A phenylalanine on a helix marks this site on a thioredoxin family protein from Fusobacterium, with an aspartate beside it and several isoleucines nearby. The binder is a nanobody. All structures and binding effects here are predicted, not measured.

Target: MWFKKKENCCSKTVSDSKITIHKKGIYVLGTGCTKCNLLEENMKQALTNLNIKEEIFHITDFDTIIKMGIISTPALIIDYKVVSSGNVLNKDECISLIKKQRGLQ

Starting nanobody: DVQLQESGGGLVQAGGSLRLSCAASGSAISTYIAGWWRQAPGKEREFVARIKPSGDIRLADSVKGRFTISIDSAENTLALQMNRLKPEDTAVYYCFAYRPDFYWGQGTQVTVSS

Structure prediction before any mutation:
């Protein structure tokens, strides 16, 4: 949130509220504008390929990111599990991770 | 963007004190969220402390009251003052800086003997 010259480009909800992962879902974590957006876009394409209509949530709060044990961003959480960190996955990699984590064929 | 180098680790008796330093180059450390992690043998990494550019400080519960984090802007260094050390504090300590991604030092060993 707090880089004054440029807004945090991963922040769709720029707030200091403690946003925690309360429910199953897909979360992109980090504040890197370009990398975060690309990962989100690739995940959207993967979900479309799998015929899944689901929102992707962004977590930008540093204390939340560190509490999840994340040491490199962007990071990806699917259904309470950190499935990737420090990488911008391509569409096919995203498809594979969604299938693996959700037990899909 | 920023390069980080830790120093000040070593062997110390339980109850003793040690001061870790993290020298930053390439950018002013005060413009990052900066802090310390540690990893003990056979254990997962553990957050220790961080300081934000605003001056806001957070310490892990296990070190509150014993550890102090600070920045020396003139020297461009991050410090961790560790007092009343316990054997459980034995770990490799890593400094980090975050903006917008993590930058890590290579770590410094702290060993607290009983």
């Amino acid at each position: 949130m707090w880089f004054k010259k440029k807004e945090n480009c991963c922040s769709k909800t720029v707030s200091d509220s403690k946003i925690t992962i309360h429910k199953k879902g897909i979360y992109v974590l980090g504040t890197g504008c370009t990398k975060c957006n690309l990962l989100e876009e690739n995940m959207k394409q993967a979900l479309t390929n799998l015929n899944i209509k689901e929102e992707i949530f962004h977590i930008t709060d540093f204390d939340t990111i560190i509490k999840m044990g994340i040491i490199s961003t962007p990071a990806l959480i699917i259904d309470y599990k950190v499935v990737s960190s420090g990488n911008v996955l391509n569409k096919d990699e995203c498809i594979s991770l969604i299938k693996k984590q959700r037990g899909l064929q | 963007d920023v390069q980080l180098q830790e120093s000040g680790g070593g062997l110390v008796q339980a109850g003793g004190s040690l001061r870790l330093s993290c020298a930053a180059s390439g950018s002013a450390i005060s413009t990052y969220i900066a802090g310390w992690w540690r990893q003990a043998p056979g254990k997962e990494r553990e957050f220790v402390a961080r300081i934000k550019p605003s001056g806001d400080i957070r310490l892990a519960d296990s070190v509150k009251g014993r550890f102090t984090i600070s920045i020396d802007s003139a020297e461009n260094t991050l410090a961790l003052q560790m007092n009343r050390l316990k054997p459980e504090d034995t770990a490799v300590y890593y400094c980090f800086a975050y903006r917008p991604d993590f930058y890590w030092g290579q770590g410094t060993q702290v060993t607290v003997s009983s």

Numbering is sequential along each chain, not an antibody scheme. Initially, binder Ile33, Arg50, Phe96, Tyr98 and Phe102 surround target Phe62, while binder Arg50 and Arg58 form salt bridges with target Asp63. The nanobody's framework covers target Ile66 and Ile71.

## Two positive charges in CDR3

The variant with lysine in place of Tyr98 and arginine in place of Phe102 is predicted to bind far less tightly than the starting design. It has no reliable pose, but trading two rings for charges probably suits the nonpolar surface around target Phe62 poorly.

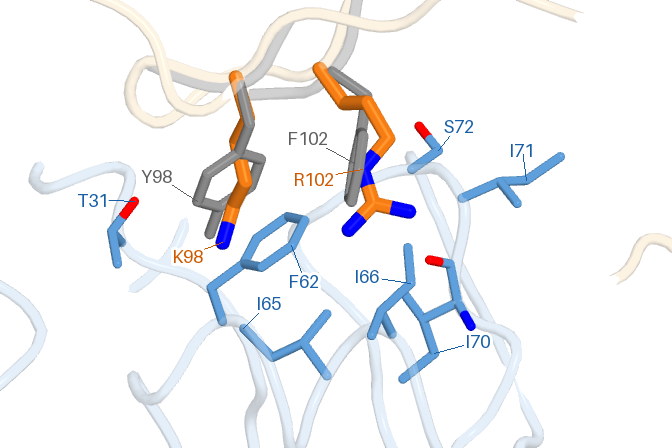
Lys98 and Arg102 overlaid on the earlier pose near target Phe62, with old side chains gray, new ones orange and target residues blue. Each close-up shows one of several predicted models, with close polar atoms joined by dashes; some don't hold up in repeat predictions, and the text doesn't count them.

## Positions 52 and 102

With histidine in place of Lys52 and leucine in place of Phe102, the target is expected to find the binder a much looser partner. The new pose is uncertain. Lys52 only grazes target Asp63, whereas Phe102 lies against target Phe62, Ile66, Ile71 and Ser72, making the lost ring the likelier cause.

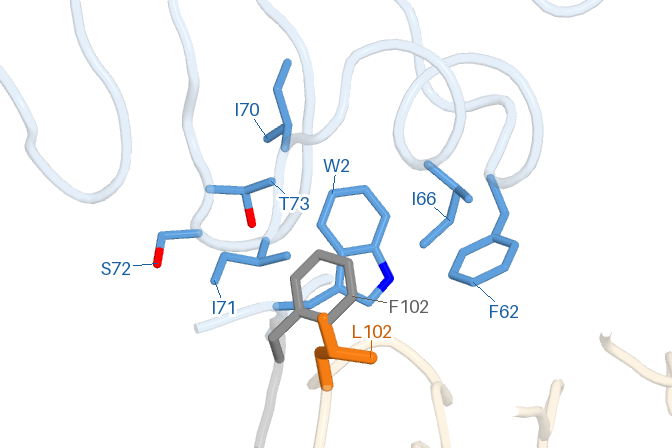
Leucine in place of Phe102, near target Phe62 and Ile71.

## Both CDR2 arginines

The binder takes lysine in place of Arg50, tyrosine in place of Arg58 and histidine in place of Tyr98, and predicted binding falls sharply. No dependable pose emerges, though the swaps plausibly disturb both the salt bridges to target Asp63 and the packing on target Phe62.

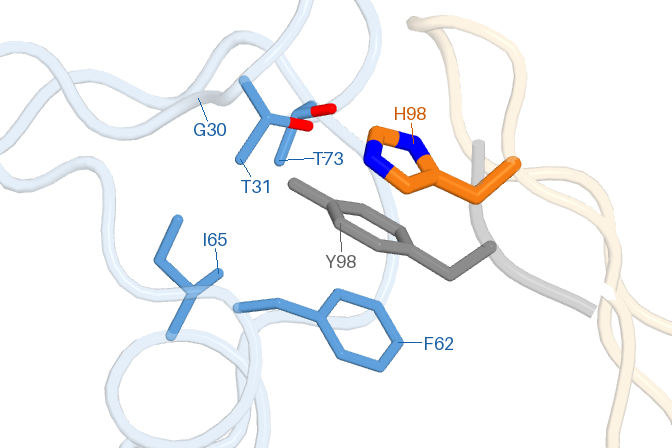
Histidine in place of Tyr98, near target Thr31 and Phe62.

## Positions 33, 98 and 100

Putting valine in place of Ile33, methionine in place of Tyr98 and aspartate in place of Pro100 weakens the modelled interaction. Methionine cannot reproduce the tyrosine's flat face against target Thr31 and Phe62, but without a trustworthy pose the cause stays open.

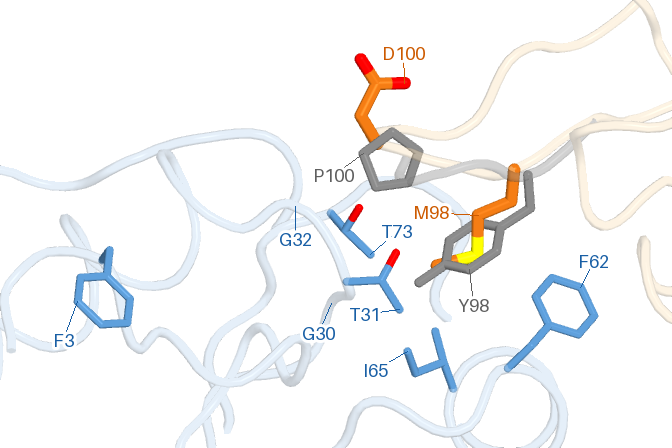
The Met98 and Asp100 swaps, near target Thr31, Gly32 and Phe62.

## Moving a ring

The variant with tyrosine in place of Ile33 and leucine in place of Phe96 is computed to bind less tightly. Both original residues touch target Phe62, so redistributing their bulk may spoil that fit, although the new contacts are unresolved.

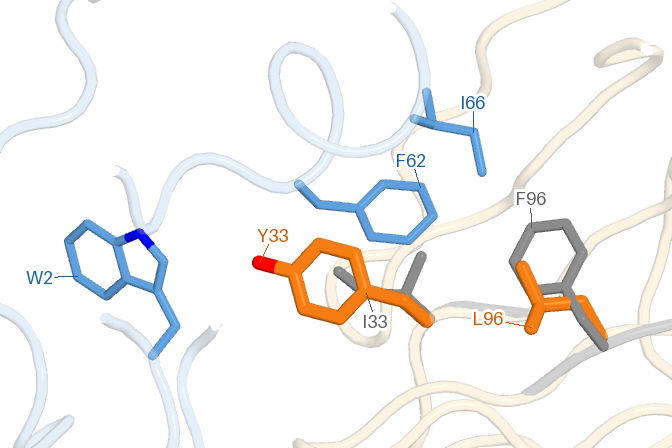
Tyr33 and Leu96 overlaid on the earlier pose, near target Phe62 and Ile66.

## Alanine and arginine

Given alanine in place of Ile33 and arginine in place of Tyr98, the binder is predicted to be a far looser partner. It cannot be placed with confidence; presumably target Phe62 loses nonpolar cover as one neighbour shrinks and another becomes charged.

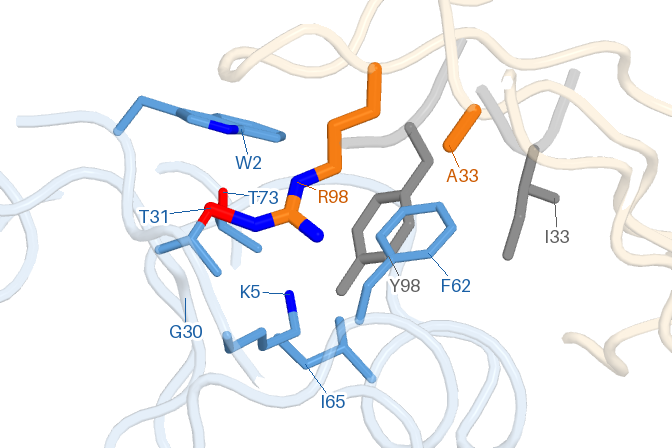
The Ala33 and Arg98 swaps, near target Thr31 and Phe62.

## Methionine and aspartate

The binder takes methionine in place of Phe96 and aspartate in place of Pro100, and predicted binding improves. Met96 still meets target Phe62. Asp100 only brushes the target, but binder Arg99 takes over the proline's backbone hydrogen bond to target Thr31.

Binder Lys52 also gains a salt bridge to target Asp63, and binder Phe102 reaches target Ile70, while binder Arg45 and Tyr98 leave target Ile71 and Thr31, respectively. The benefit may come from this resettling, and neither swap can claim it alone. Both carry forward into the best design so far.

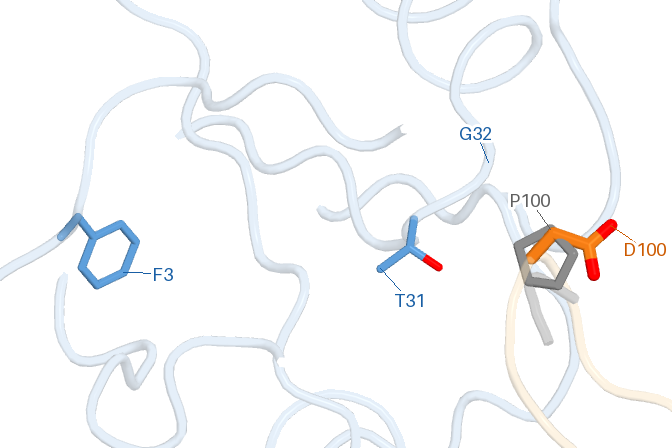
Aspartate in place of Pro100, near target Thr31 and Gly32.

## Glycine and valine

Putting glycine in place of Arg58 and valine in place of Phe102 weakens the modelled interaction relative to that new design. Glycine gives up a salt bridge to target Asp63. Valine reaches only target Thr73, whereas the ring also spans target Phe62, Ile65, Ile66, Ile70, Ile71 and Ser72, so the hydrophobic patch is probably underfilled.

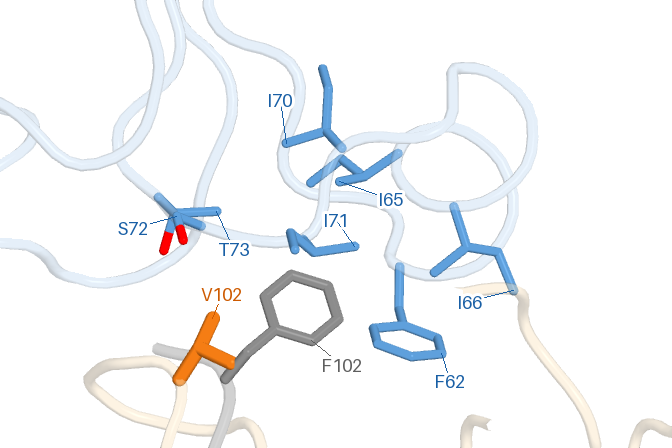
Valine in place of Phe102, near target Phe62, Ile71 and Thr73.

## Positions 33, 98 and 101

The variant with proline in place of Ile33, leucine in place of Tyr98 and phenylalanine in place of Asp101 is predicted to bind far less tightly. Its pose is unreliable. Phenylalanine cannot make the aspartate's hydrogen bonds to target Thr73, and the other swaps may loosen the enclosure of target Phe62.

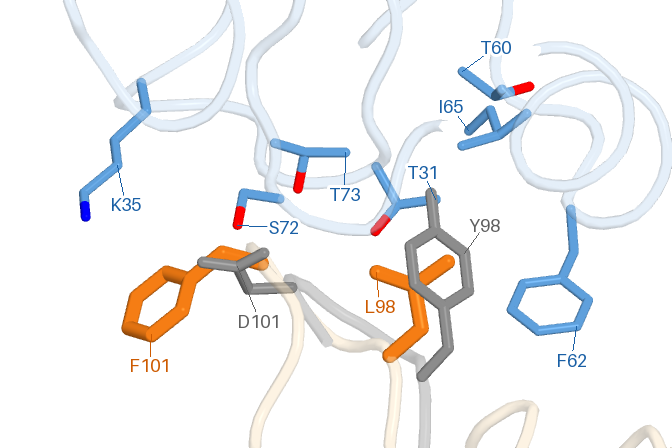
The Leu98 and Phe101 swaps, near target Phe62 and Thr73.

## Positions 33 and 50

With valine in place of Ile33 and alanine in place of Arg50, the target is expected to find the binder a looser partner. Both smaller residues still touch target Phe62, which points to the missing salt bridge with target Asp63 as the likely cost.

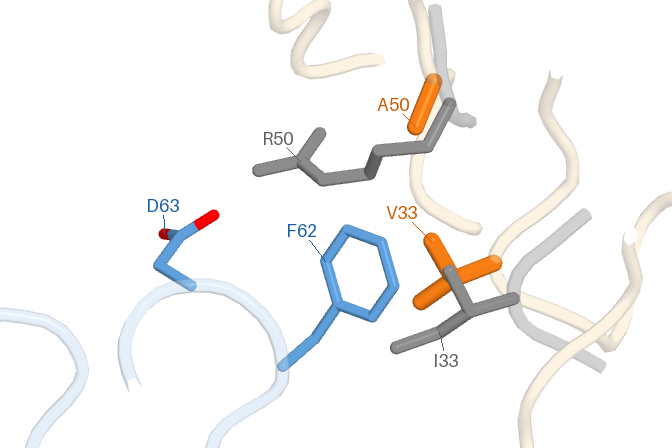
The Val33 and Ala50 swaps, near target Phe62 and Asp63.

## Leucine, threonine and tyrosine

The binder takes leucine in place of Ile33, threonine in place of Arg58 and tyrosine in place of Phe102, and computed binding drops steeply. Leu33 stays against target Phe62, while Thr58 loses the salt bridge to target Asp63. Tyr102 hydrogen-bonds to the backbone of target Ile70 but leaves target Ile65 and Ile66. These contacts do not readily explain so large a drop.

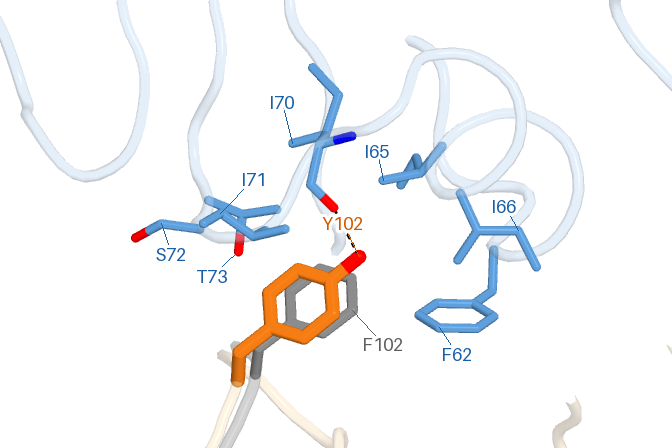
Tyrosine in place of Phe102, near target Phe62, Ile66 and Ile70.

## Two histidines and a glycine

Putting histidine in place of both Tyr98 and Phe102, with glycine in place of Asp100, greatly weakens the predicted interaction. There is no firm pose to inspect, but smaller, more polar rings probably cover target Phe62 poorly, and glycine may slacken the loop.

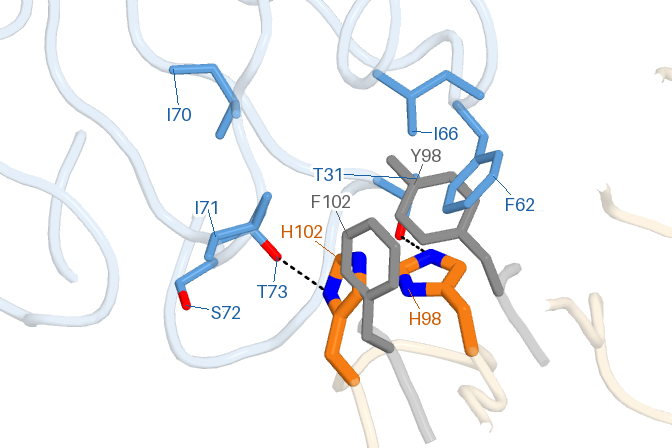
The His98 and His102 swaps, near target Phe62 and Ile71.

## Positions 50, 98 and 102

The variant with leucine in place of Arg50, phenylalanine in place of Tyr98 and isoleucine in place of Phe102 is modelled as binding far less tightly. Its placement is uncertain. Leucine cannot pair with target Asp63, and isoleucine lacks the ring's breadth; either could contribute.

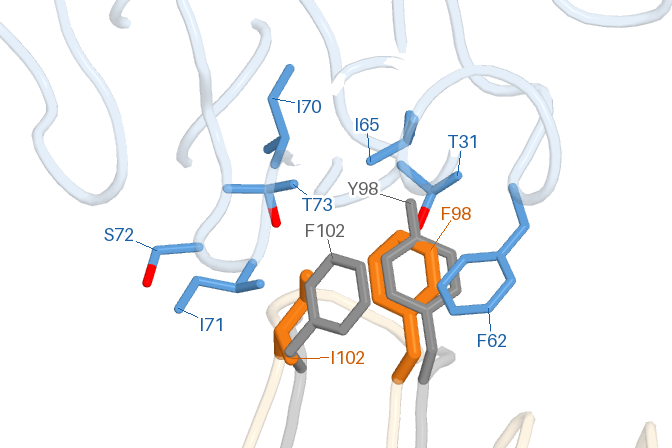
The Phe98 and Ile102 swaps, near target Phe62 and Ile71.

## Positions 58, 96 and 101

Given leucine in place of Arg58, phenylalanine back in place of Met96 and glycine in place of Asp101, the binder is predicted to be a looser partner. Phe96 still touches target Phe62, but the hydrogen bonds to target Thr73 vanish, as do the salt bridges from binder positions 52 and 58 to target Asp63. Together, these polar losses may account for the decline.

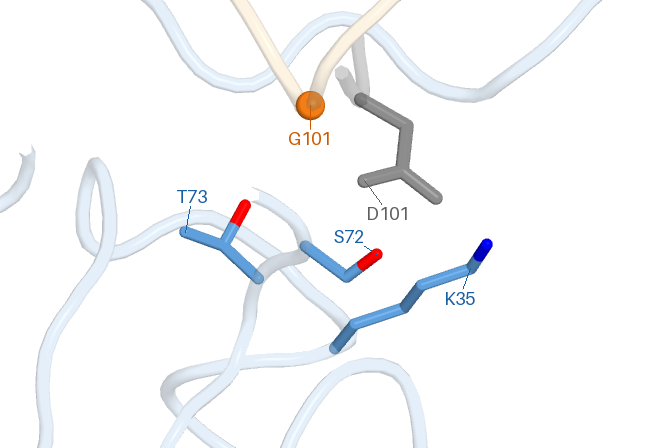
Glycine in place of Asp101, near target Lys35 and Thr73.

## Tyrosine, valine and histidine

The binder takes tyrosine in place of Arg50, valine in place of Tyr98 and histidine in place of Asp100, and predicted binding suffers. Val98 still touches target Phe62, and His100 settles against target Gly32. Tyr50 hydrogen-bonds to target Asp63, probably a poor exchange for the salt bridges lost from binder positions 50 and 52.

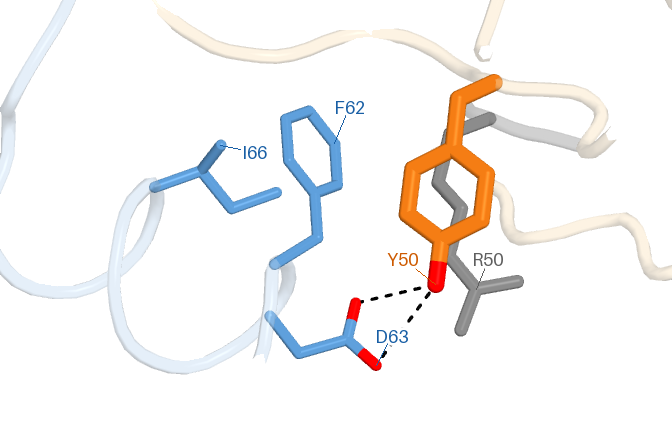
Tyrosine in place of Arg50, near target Phe62, Asp63 and Ile66.

## Glycine, phenylalanine and isoleucine

Putting glycine in place of Arg50, phenylalanine in place of Tyr98 and isoleucine in place of Phe102 severely weakens the computed interaction. As in the version with Leu50, no convincing pose emerges. Both remove a charge facing target Asp63 along with the ring at binder position 102, so those effects cannot be separated.

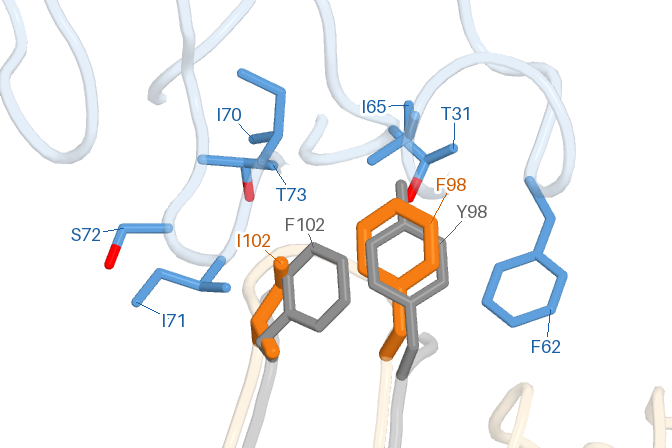
The Phe98 and Ile102 swaps, near target Thr31, Phe62 and Ile70.

## Three swaps in CDR3

The variant with asparagine in place of Tyr98, tyrosine in place of Asp101 and leucine in place of Phe102 is predicted to bind much less tightly. Asn98 touches target Phe62 and hydrogen-bonds to target Thr31, but Tyr101 forfeits the hydrogen bonds to target Thr73. Leu102 misses target Phe62, again suggesting that an aliphatic side chain covers too little here.

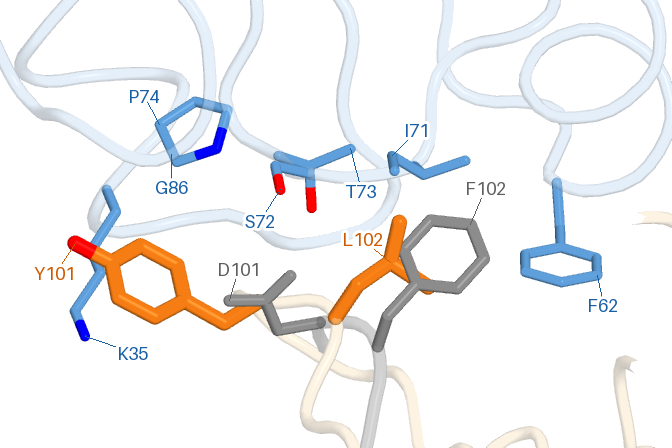
The Tyr101 and Leu102 swaps, near target Lys35, Phe62 and Thr73.

## Leucine, phenylalanine and tryptophan

With leucine in place of Arg58, phenylalanine in place of Tyr98 and tryptophan in place of Phe102, the target is expected to find the binder a tighter partner. Phe98 adds target Thr31 to its contact with target Phe62. Trp102 leaves target Ile65, Ile66 and Ile70 but still spans target Phe62, Ile71, Ser72 and Thr73, hydrogen-bonding to the last. Binder Asp101 gains a salt bridge to target Lys35.

These gains apparently outweigh losing Arg58's salt bridge and the contacts of binder Arg50 and Met96 with target Phe62. No single swap can be credited, and all three are kept.

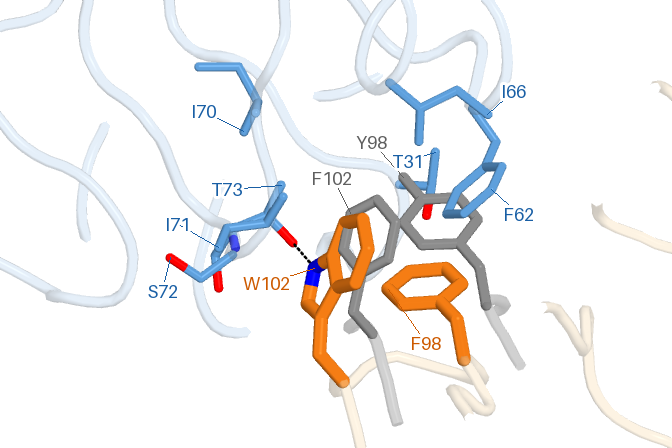
The Phe98 and Trp102 swaps, near target Thr31, Phe62 and Thr73.

## What this target wants

The best design overall carries Leu58, Met96, Phe98, Asp100 and Trp102. It is predicted to bind far better than the start, with moderate confidence in the modelled interface.

Final nanobody: DVQLQESGGGLVQAGGSLRLSCAASGSAISTYIAGWWRQAPGKEREFVARIKPSGDILLADSVKGRFTISIDSAENTLALQMNRLKPEDTAVYYCMAFRDDWYWGQGTQVTVSS

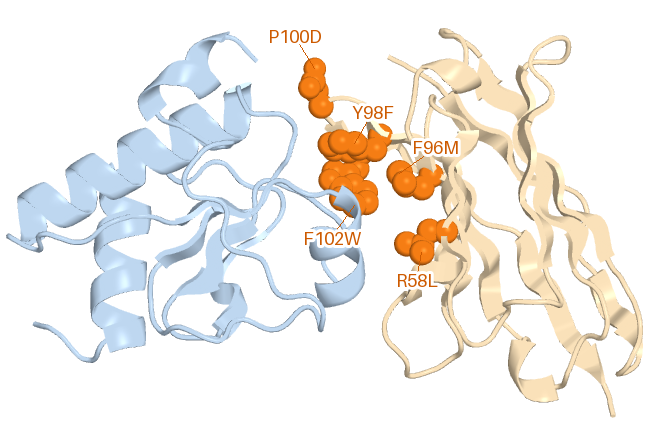
The final complex, with the target pale blue, the binder pale orange and side chains that differ from the start as orange spheres.

The predictions favor broad, largely nonpolar rings against target Phe62: phenylalanine or tyrosine at binder position 98, and tryptophan or phenylalanine at 102, supported by Ile33. Framework Trp37, Arg45, Phe47 and Trp104 cover target Ile66 and Ile71. Around this core, the predictions favor complementary charges, with binder Arg50 and Lys52 facing target Asp63, and binder Asp101 near target Lys35 and Thr73. Binder Arg58 can be spared in a suitable combination.

The swaps to avoid appear to be charged, aliphatic or small polar residues at binder positions 98 and 102, and removal of the charge at 50 or 101. Tyrosine at 102 and every replacement of Ile33 also occur only in variants predicted to bind less well. Since every variant combines swaps, each of these preferences remains an inference.